# Designing a minibinder against a DUF4440 domain-containing protein from Actinomycetes

Target sequence: MGDRGGAAAAGAPRARLAQARRELLDPEFTEVGRSGRRWNRETMLAELPAMDGPDTTGPQRRRVRVTDMVGRLLAPDLVHLTYATEVNGARALRSSLWRRNADGAWRLYYHQGTPAP

Starting binder: DDDDDDDDELEQAVKKIAKILASDPRKNPKKVEEEFDELAEKTKNEGAKIFLQVYKNYYRWALLFDKYFKDQ

Predicted structure:
Amino acid sequence: MGDRGGAAAAGAPRARLAQARRELLDPEFTEVGRSGRRWNRETMLAELPAMDGPDTTGPQRRRVRVTDMVGRLLAPDLVHLTYATEVNGARALRSSLWRRNADGAWRLYYHQGTPAP
Amino acid sequence: DDDDDDDDELEQAVKKIAKILASDPRKNPKKVEEEFDELAEKTKNEGAKIFLQVYKNYYRWALLFDKYFKDQ
Repeated sequence: MGDRGGAAAAGAPRARLAQARRELLDPEFTEVGRSGRRWNRETMLAELPAMDGPDTTGPQRRRVRVTDMVGRLLAPDLVHLTYATEVNGARALRSSLWRRNADGAWRLYYHQGTPAP
Repeated sequence: DDDDDDDDELEQAVKKIAKILASDPRKNPKKVEEEFDELAEKTKNEGAKIFLQVYKNYYRWALLFDKYFKDQ
């Protein structure tokens, strides 16, 4: 009686994308974007699919330029990445904390973007 | 380089990330992820293994969250 194999075939690529995104975010993930908007894991995972389009999942040219990447191992389970990005002429300085979870996986714990000239 | 292998491997991992991200990594994402995996399997330095795992997941995140970077 519980046959829920509803194969939204049109939804399978989105389901795989959603699963991949969930696997990368720490359970306590939070961030502040360069716009000043605050996000957490729930709002990030819920809102990114609405932003998806052909250039999210298919072959496309990279539109984000990354420079000045520096990584530091602050603790055995904590890595700090800093870098700059440029997207459509807008620059931002970025800071990310990646944390090893109990299952051994490294997940994004915190990210912050700051507008730059 | 025998005398600073730990630091050298860490610095090389960071440089490879920057080079990969400066190119068009969407051309062949599977090869990029394989390159990280191959380097991580070869290195004996635990810090370098950590960085390679983190940078691989950063790369995956950057691809999977591309629309986020355009807005935020």

All structures and binding outcomes here are computed predictions, not measurements.

## Lysine 67 to valine, tyrosine 68 to lysine, phenylalanine 69 to glutamate

On the binder's third helix, Lys67 touches the target's Met51, Tyr68 hydrogen-bonds to its Glu31, and Phe69 rests against its Val64 and Arg94.

Predicted affinity is about unchanged, so the starting design remains the current lead. The new side chains contribute little, but the binder shifts and its first helix gains backbone hydrogen bonds to target Val64, perhaps compensating.

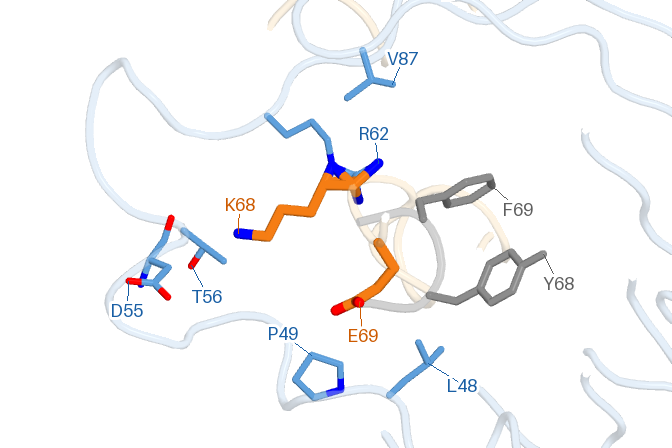
Phenylalanine 69 to glutamate and tyrosine 68 to lysine near target Leu48, Asp55 and Arg62, with the old binder overlaid on the new pose (old side chains gray, new orange, target blue). In every panel, a dashed line is a polar contact in that particular model; the discussion ignores those that don't recur across predictions.

## Isoleucine 50 to aspartate, tyrosine 58 to leucine, tyrosine 68 to arginine

Ile50 meets the target's Leu73 and Trp106, Tyr58 spans its Met69, Leu81, Tyr83 and Trp98, and Tyr68 bonds to its Glu31.

This variant is a much poorer predicted binder. Asp50 and Arg68 form salt bridges, but contacts with target Leu73, Met69 and Leu81 disappear. The charge pairs probably cannot replace that hydrophobic packing.

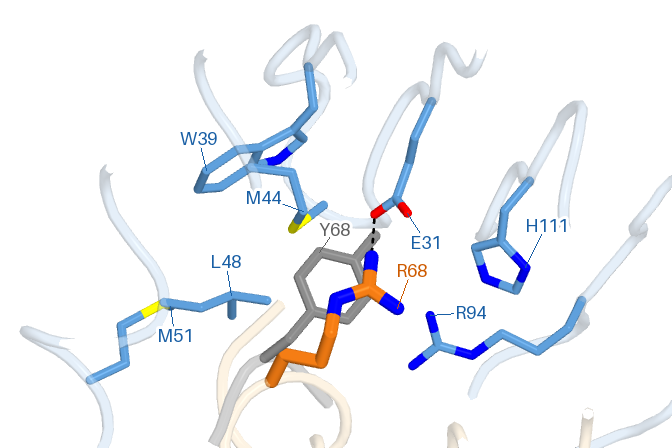
Tyrosine 68 to arginine near target Glu31, Trp39 and Met44.

## Leucine 21 to glutamate, arginine 60 to threonine, lysine 67 to phenylalanine

Leu21, in the binder's first helix, has no lasting contact, while Arg60 and Lys67 touch the target's Leu24 and Met51, respectively.

Predicted affinity is far lower. Thr60 still reaches target Leu24 and Phe67 moves to target Gly53, modest changes that do not explain the drop.

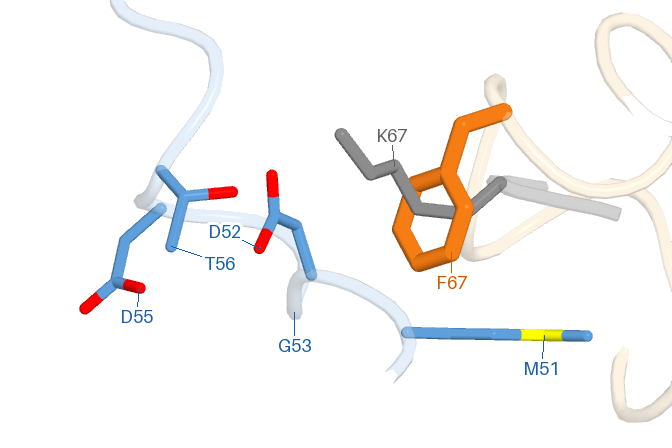
Lysine 67 to phenylalanine near target Met51, Gly53 and Asp55.

## Isoleucine 50 to valine, tyrosine 55 to alanine, phenylalanine 65 to methionine

Ile50 touches target Leu73 and Trp106. Tyr55 lies against the target's Met69 and Leu81 and bonds to its Gly71 backbone, while Phe65 nestles among its Arg21, Leu25, Met44 and Leu48.

The predicted effect is strongly negative. Val50 keeps only target Trp106, Met65 only target Leu48, and Ala55 nothing. The smaller side chains likely leave hydrophobic surface uncovered.

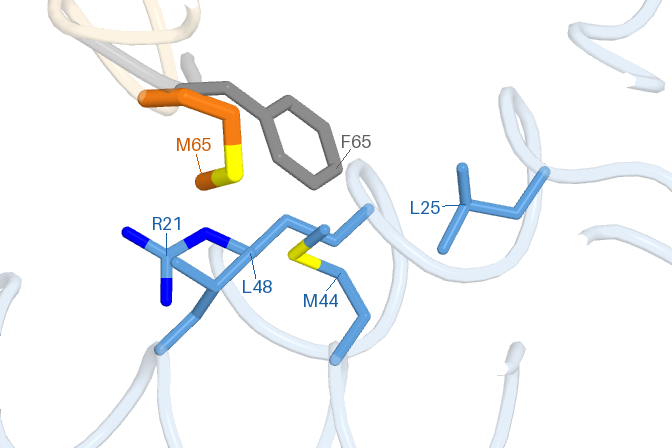
Phenylalanine 65 to methionine among target Arg21, Leu25, Met44 and Leu48.

## Aspartate 24 to serine, tyrosine 55 to aspartate, glutamine 72 to arginine

Asp24 sits in a binder loop without a steady partner, Tyr55 covers target Met69 and Leu81, and the terminal Gln72 bonds to target Arg34, Ser35 and Arg94.

These substitutions are expected to reduce affinity. Arg72 pairs with target Glu31, which binder Tyr68 abandons, and Asp55 only grazes target Leu81. Losing the Tyr55 ring is again a plausible cost.

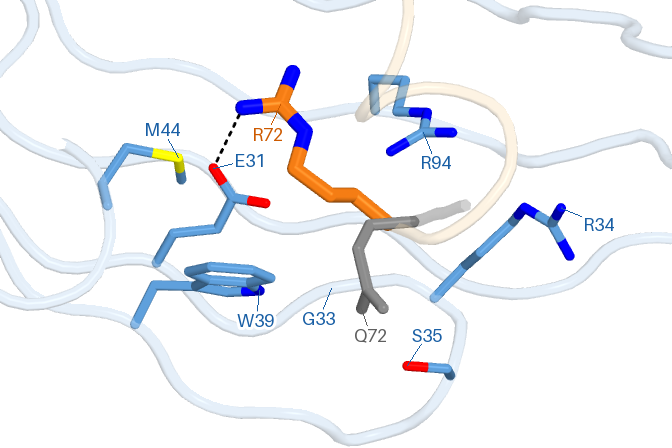
Glutamine 72 to arginine near target Glu31, Trp39 and Met44.

## Leucine 21 to aspartate, phenylalanine 51 to asparagine, glutamine 72 to tyrosine

Leu21 has no steady partner. Phe51 lies across the target's strand residues Gly71, Arg72, Leu73 and Val79, and Gln72 bonds to its Arg34, Ser35 and Arg94.

Predicted affinity holds roughly level. Asn51 packs less but bonds to the target's Gly71 backbone, Asp21 pairs with its Arg63, and Tyr72 reaches its His111. Gains and losses may cancel.

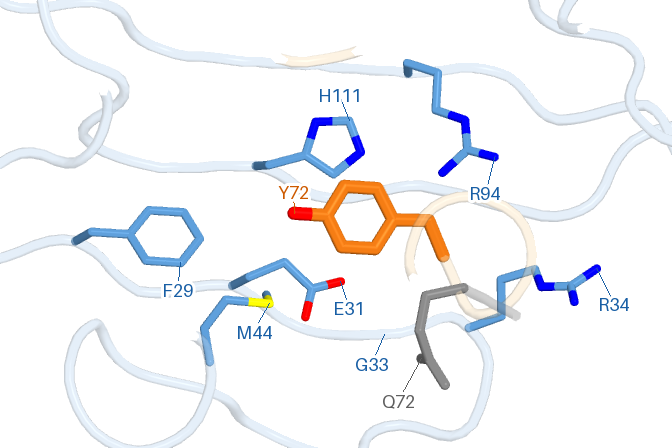
Glutamine 72 to tyrosine near target Arg34, Arg94 and His111.

## Glutamine 53 to lysine, lysine 67 to glycine, tyrosine 68 to histidine

Gln53 hydrogen-bonds to target Trp106, Lys67 touches target Met51, and Tyr68 contacts target Glu31, Met44 and His111.

The variant is a better predicted binder and becomes the current lead. Lys53 still leans on target Trp106, and His68 keeps the bond to target Glu31 while reaching its Trp39 and Met51. Binder Asp71 gains a salt bridge to target Arg62. Smaller residues at 67 and 68 may let the helix end settle closer, though no substitution is tested alone.

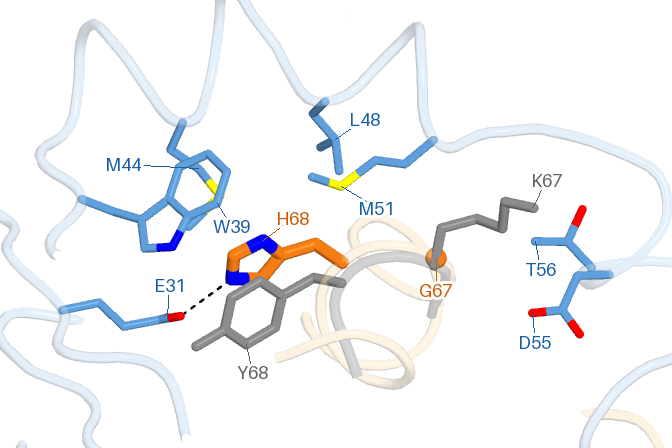
Tyrosine 68 to histidine and lysine 67 to glycine near target Glu31, Trp39 and Met51.

## Leucine 21 to isoleucine, lysine 70 to alanine, aspartate 71 to threonine

In the new lead, Leu21 only brushes the target, Lys70 extends across target Arg62, Val64 and Val87, and Asp71 pairs with that arginine.

Predicted affinity is lower. Ala70 cannot reach either valine and Thr71 loses the salt bridge. Either loss could contribute, although binder Asp66 now pairs with target Arg62.

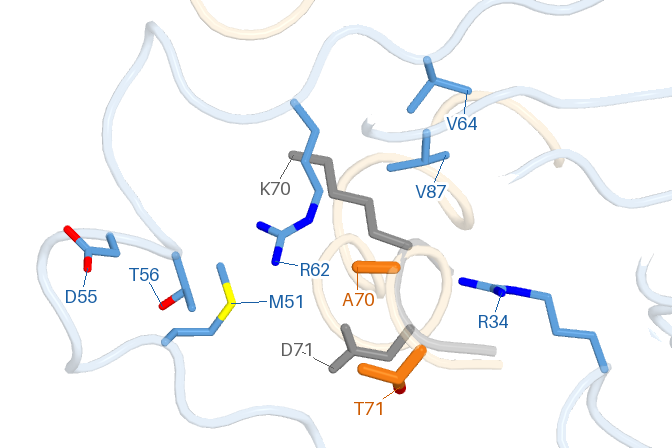
Lysine 70 to alanine and aspartate 71 to threonine near target Arg34, Arg62 and Val64.

## Phenylalanine 51 to tyrosine, tyrosine 58 to serine, glutamine 72 to tyrosine

Phe51 covers the target's Gly71 to Leu73, Tyr58 spans its Met69, Leu81, Tyr83 and Trp98, and Gln72 bonds to its Ser35 and Trp39.

The combination is expected to reduce affinity sharply. The binder shifts, and although both new tyrosines make hydrogen bonds, Ser58 retains only target Trp98. Both variants that shrink Tyr58 fare badly, suggesting that its ring matters.

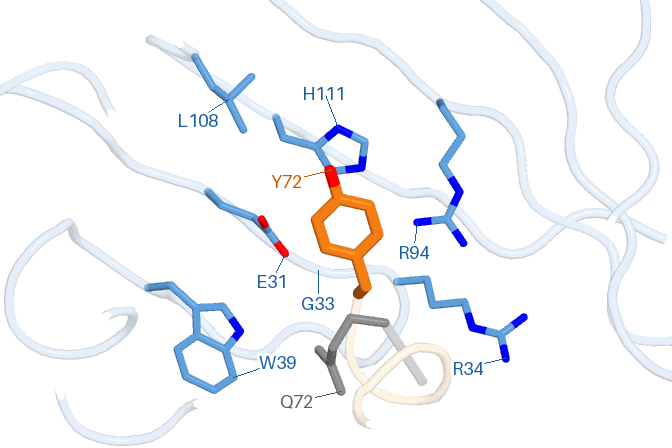
Glutamine 72 to tyrosine near target Glu31, Arg94 and His111.

## Valine 14 to isoleucine, aspartate 24 to tryptophan, lysine 70 to aspartate

Val14, in the binder's first helix, touches target Met69. Asp24 skims target Arg61, and Lys70 contacts target Asp55, Arg62, Val64 and Val87.

The predicted effect is neutral. Ile14 and Trp24 hardly engage, and Asp70 keeps only a backbone bond to target Arg34. The lysine's side-chain contacts therefore seem dispensable here.

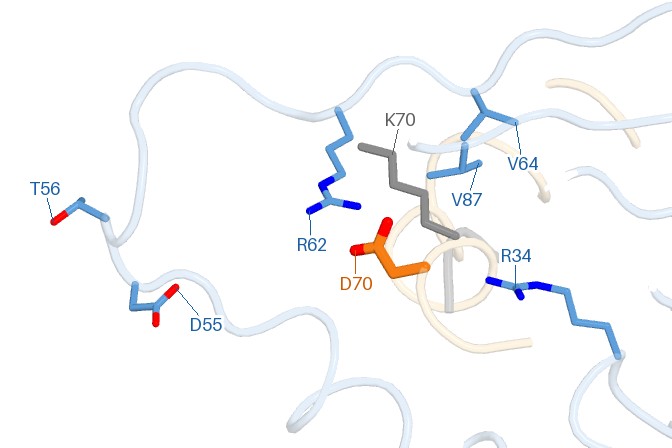
Lysine 70 to aspartate near target Arg34, Asp55 and Arg62.

## Phenylalanine 51 to asparagine, histidine 68 to leucine, phenylalanine 69 to alanine

Phe51 covers the target's Gly71 to Leu73, His68 bonds to its Glu31, and Phe69 touches its Val64, Tyr83, Thr85 and Arg94.

Predicted affinity barely moves. Asn51 and Ala69 give up packing, but Leu68 fits among target Trp39, Met44, Leu48 and Met51, and binder Asp71 pairs with target Arg37, possibly offsetting the losses.

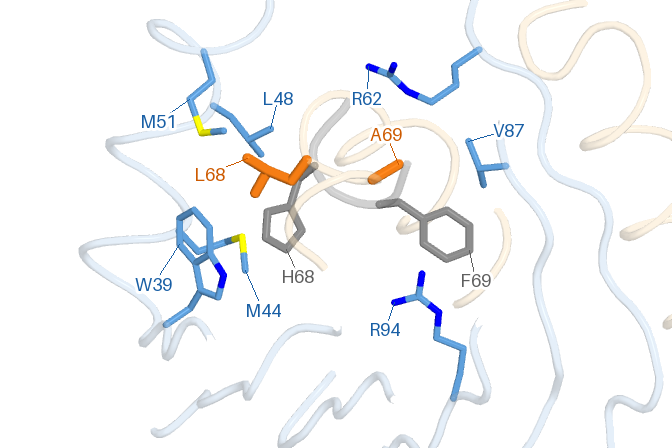
Histidine 68 to leucine and phenylalanine 69 to alanine near target Trp39, Met44 and Arg62.

## Valine 54 to leucine, asparagine 57 to glycine, phenylalanine 69 to proline

Val54 sits among the target's Val79, Leu81, Trp98 and Trp106. Asn57 touches its Leu24 and Trp98 and bonds to its Trp106 backbone, while Phe69 rests on its Val64 and Arg94.

This is a far poorer predicted binder, with no reliable placement on the target and thus no contacts to interpret. Glycine and proline may destabilize the helix, and leucine may crowd a snug site.

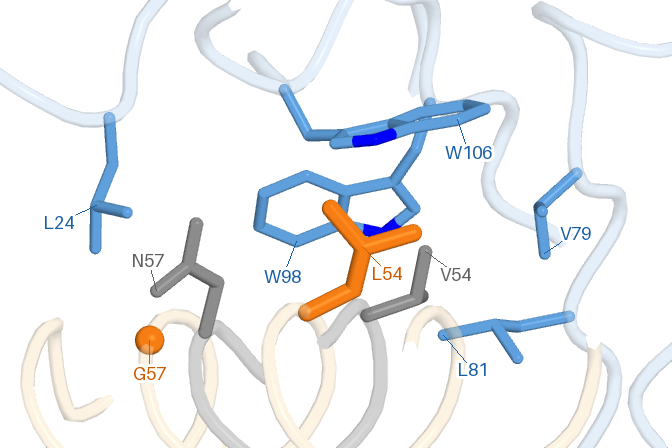
Valine 54 to leucine and asparagine 57 to glycine with target Leu24, Trp98 and Trp106.

## Lysine 53 to arginine, asparagine 57 to isoleucine, phenylalanine 69 to glutamine

Lys53 leans on the target's Trp106, Asn57 bonds to that residue's backbone, and Phe69 touches target Val64, Tyr83, Thr85 and Arg94.

Predicted affinity is much lower. Arg53 loses contact, Gln69 packs less, and Ile57 touches only target Trp98. Isoleucine cannot supply asparagine's side-chain hydrogen bond, a likely contributor.

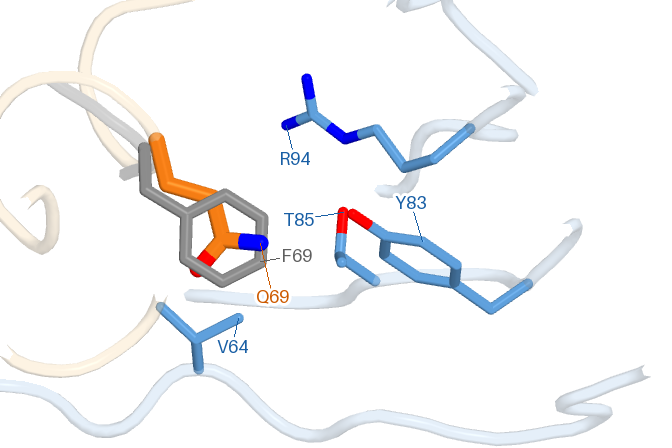
Phenylalanine 69 to glutamine near target Val64, Tyr83 and Arg94.

## Aspartate 66 to serine, phenylalanine 69 to tyrosine, aspartate 71 to arginine

Asp66 touches the target's Thr56, Phe69 rests against its Val64 and Arg94, and Asp71 pairs with its Arg62.

These substitutions are expected to enhance affinity, and the variant becomes the current lead. Tyr69 turns toward target His111 and hydrogen-bonds to target Glu31, Arg71 meets target Met51, and Ser66 makes little contact. The new hydroxyl bond may help, as may removing acidic groups near target Asp55.

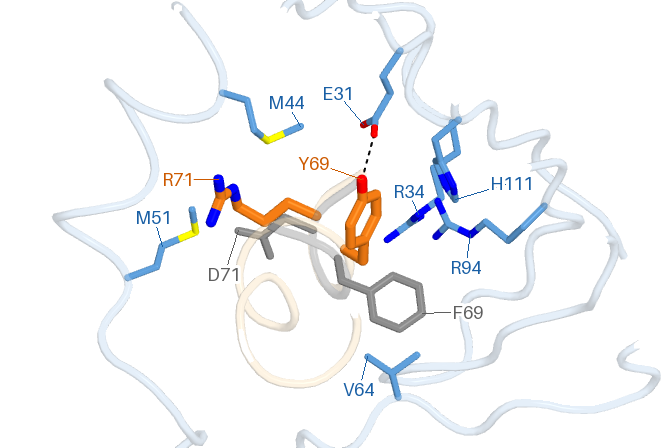
Phenylalanine 69 to tyrosine and aspartate 71 to arginine near target Glu31, Met51 and His111.

## Proline 25 to alanine, asparagine 57 to lysine, lysine 70 to alanine

Pro25, in a binder loop, has no steady partner. Asn57 bonds to the target's Trp106 backbone, and Lys70 now forms a salt bridge with its Asp55.

The predicted effect is large and negative. Lys57 loses the hydrogen bond, Ala70 loses the salt bridge, and binder Arg60 parts from target Glu23. These missing polar links probably add up.

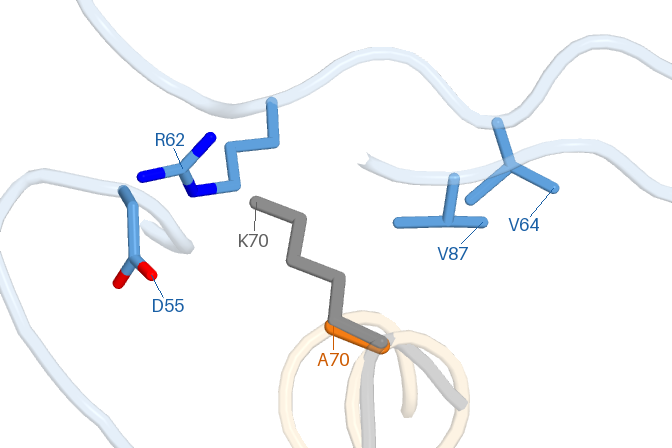
Lysine 70 to alanine near target Asp55, Arg62, Val64 and Val87.

## Asparagine 57 to lysine, lysine 70 to alanine, glutamine 72 to asparagine

Asn57 bonds to the target's Trp106 backbone, Lys70 pairs with its Asp55, and Gln72 bonds to its Ser35 and Trp39.

Predicted affinity is again far lower. The same polar links vanish, and the shorter Asn72 also loses its side-chain hydrogen bonds. Every variant replacing Asn57 fares badly, which implicates that position without isolating it.

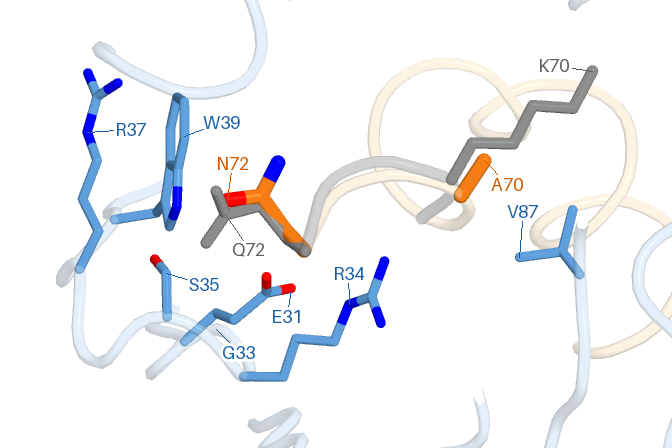
Glutamine 72 to asparagine and lysine 70 to alanine near target Arg34, Ser35 and Trp39.

## What the predictions favor

The best design carries Lys53, Ser66, Gly67, His68, Tyr69 and Arg71. It has a confidently modelled interface and far higher predicted affinity than the start.

Final binder: DDDDDDDDELEQAVKKIAKILASDPRKNPKKVEEEFDELAEKTKNEGAKIFLKVYKNYYRWALLFSGHYKRQ

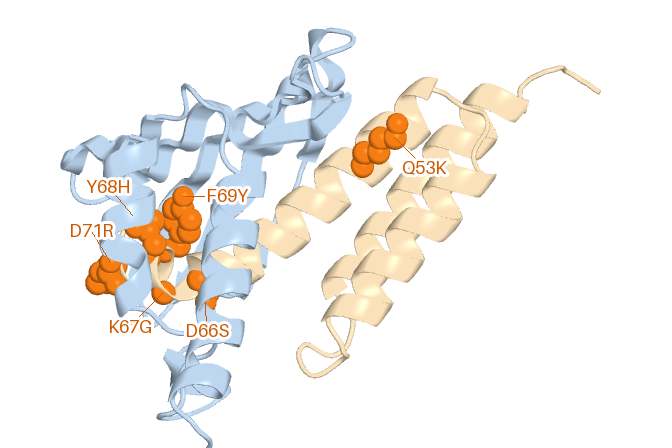
The final complex, with the target pale blue, the binder pale orange and the substituted side chains as orange spheres.

The binder's third helix carries the interface. The predictions favor hydrophobic Ile50 and Val54 beside target Trp106, large aromatics at binder positions 55 and 58 over target Met69 and Leu81, and Phe65 against target Leu25, Met44 and Leu48. Binder Trp61, never varied, adds packing on target Trp98 and Leu108. Position 57 appears to need asparagine's compact amide, which bonds to the target's Trp106 backbone.

Near the binder's C-terminus, the favored arrangement is a small residue at 67, followed by His68 and Tyr69, both bonding to target Glu31. Binder positions 51 and 70 seem more forgiving, though both variants with Ala70 and Lys57, like the earlier one with Ala70, are poorer predicted binders. Since substitutions always come in groups, each preference is an inference. The predictions argue most against shrinking the central aromatics, replacing Asn57, putting proline in this helix, or trading hydrophobic packing for salt bridges.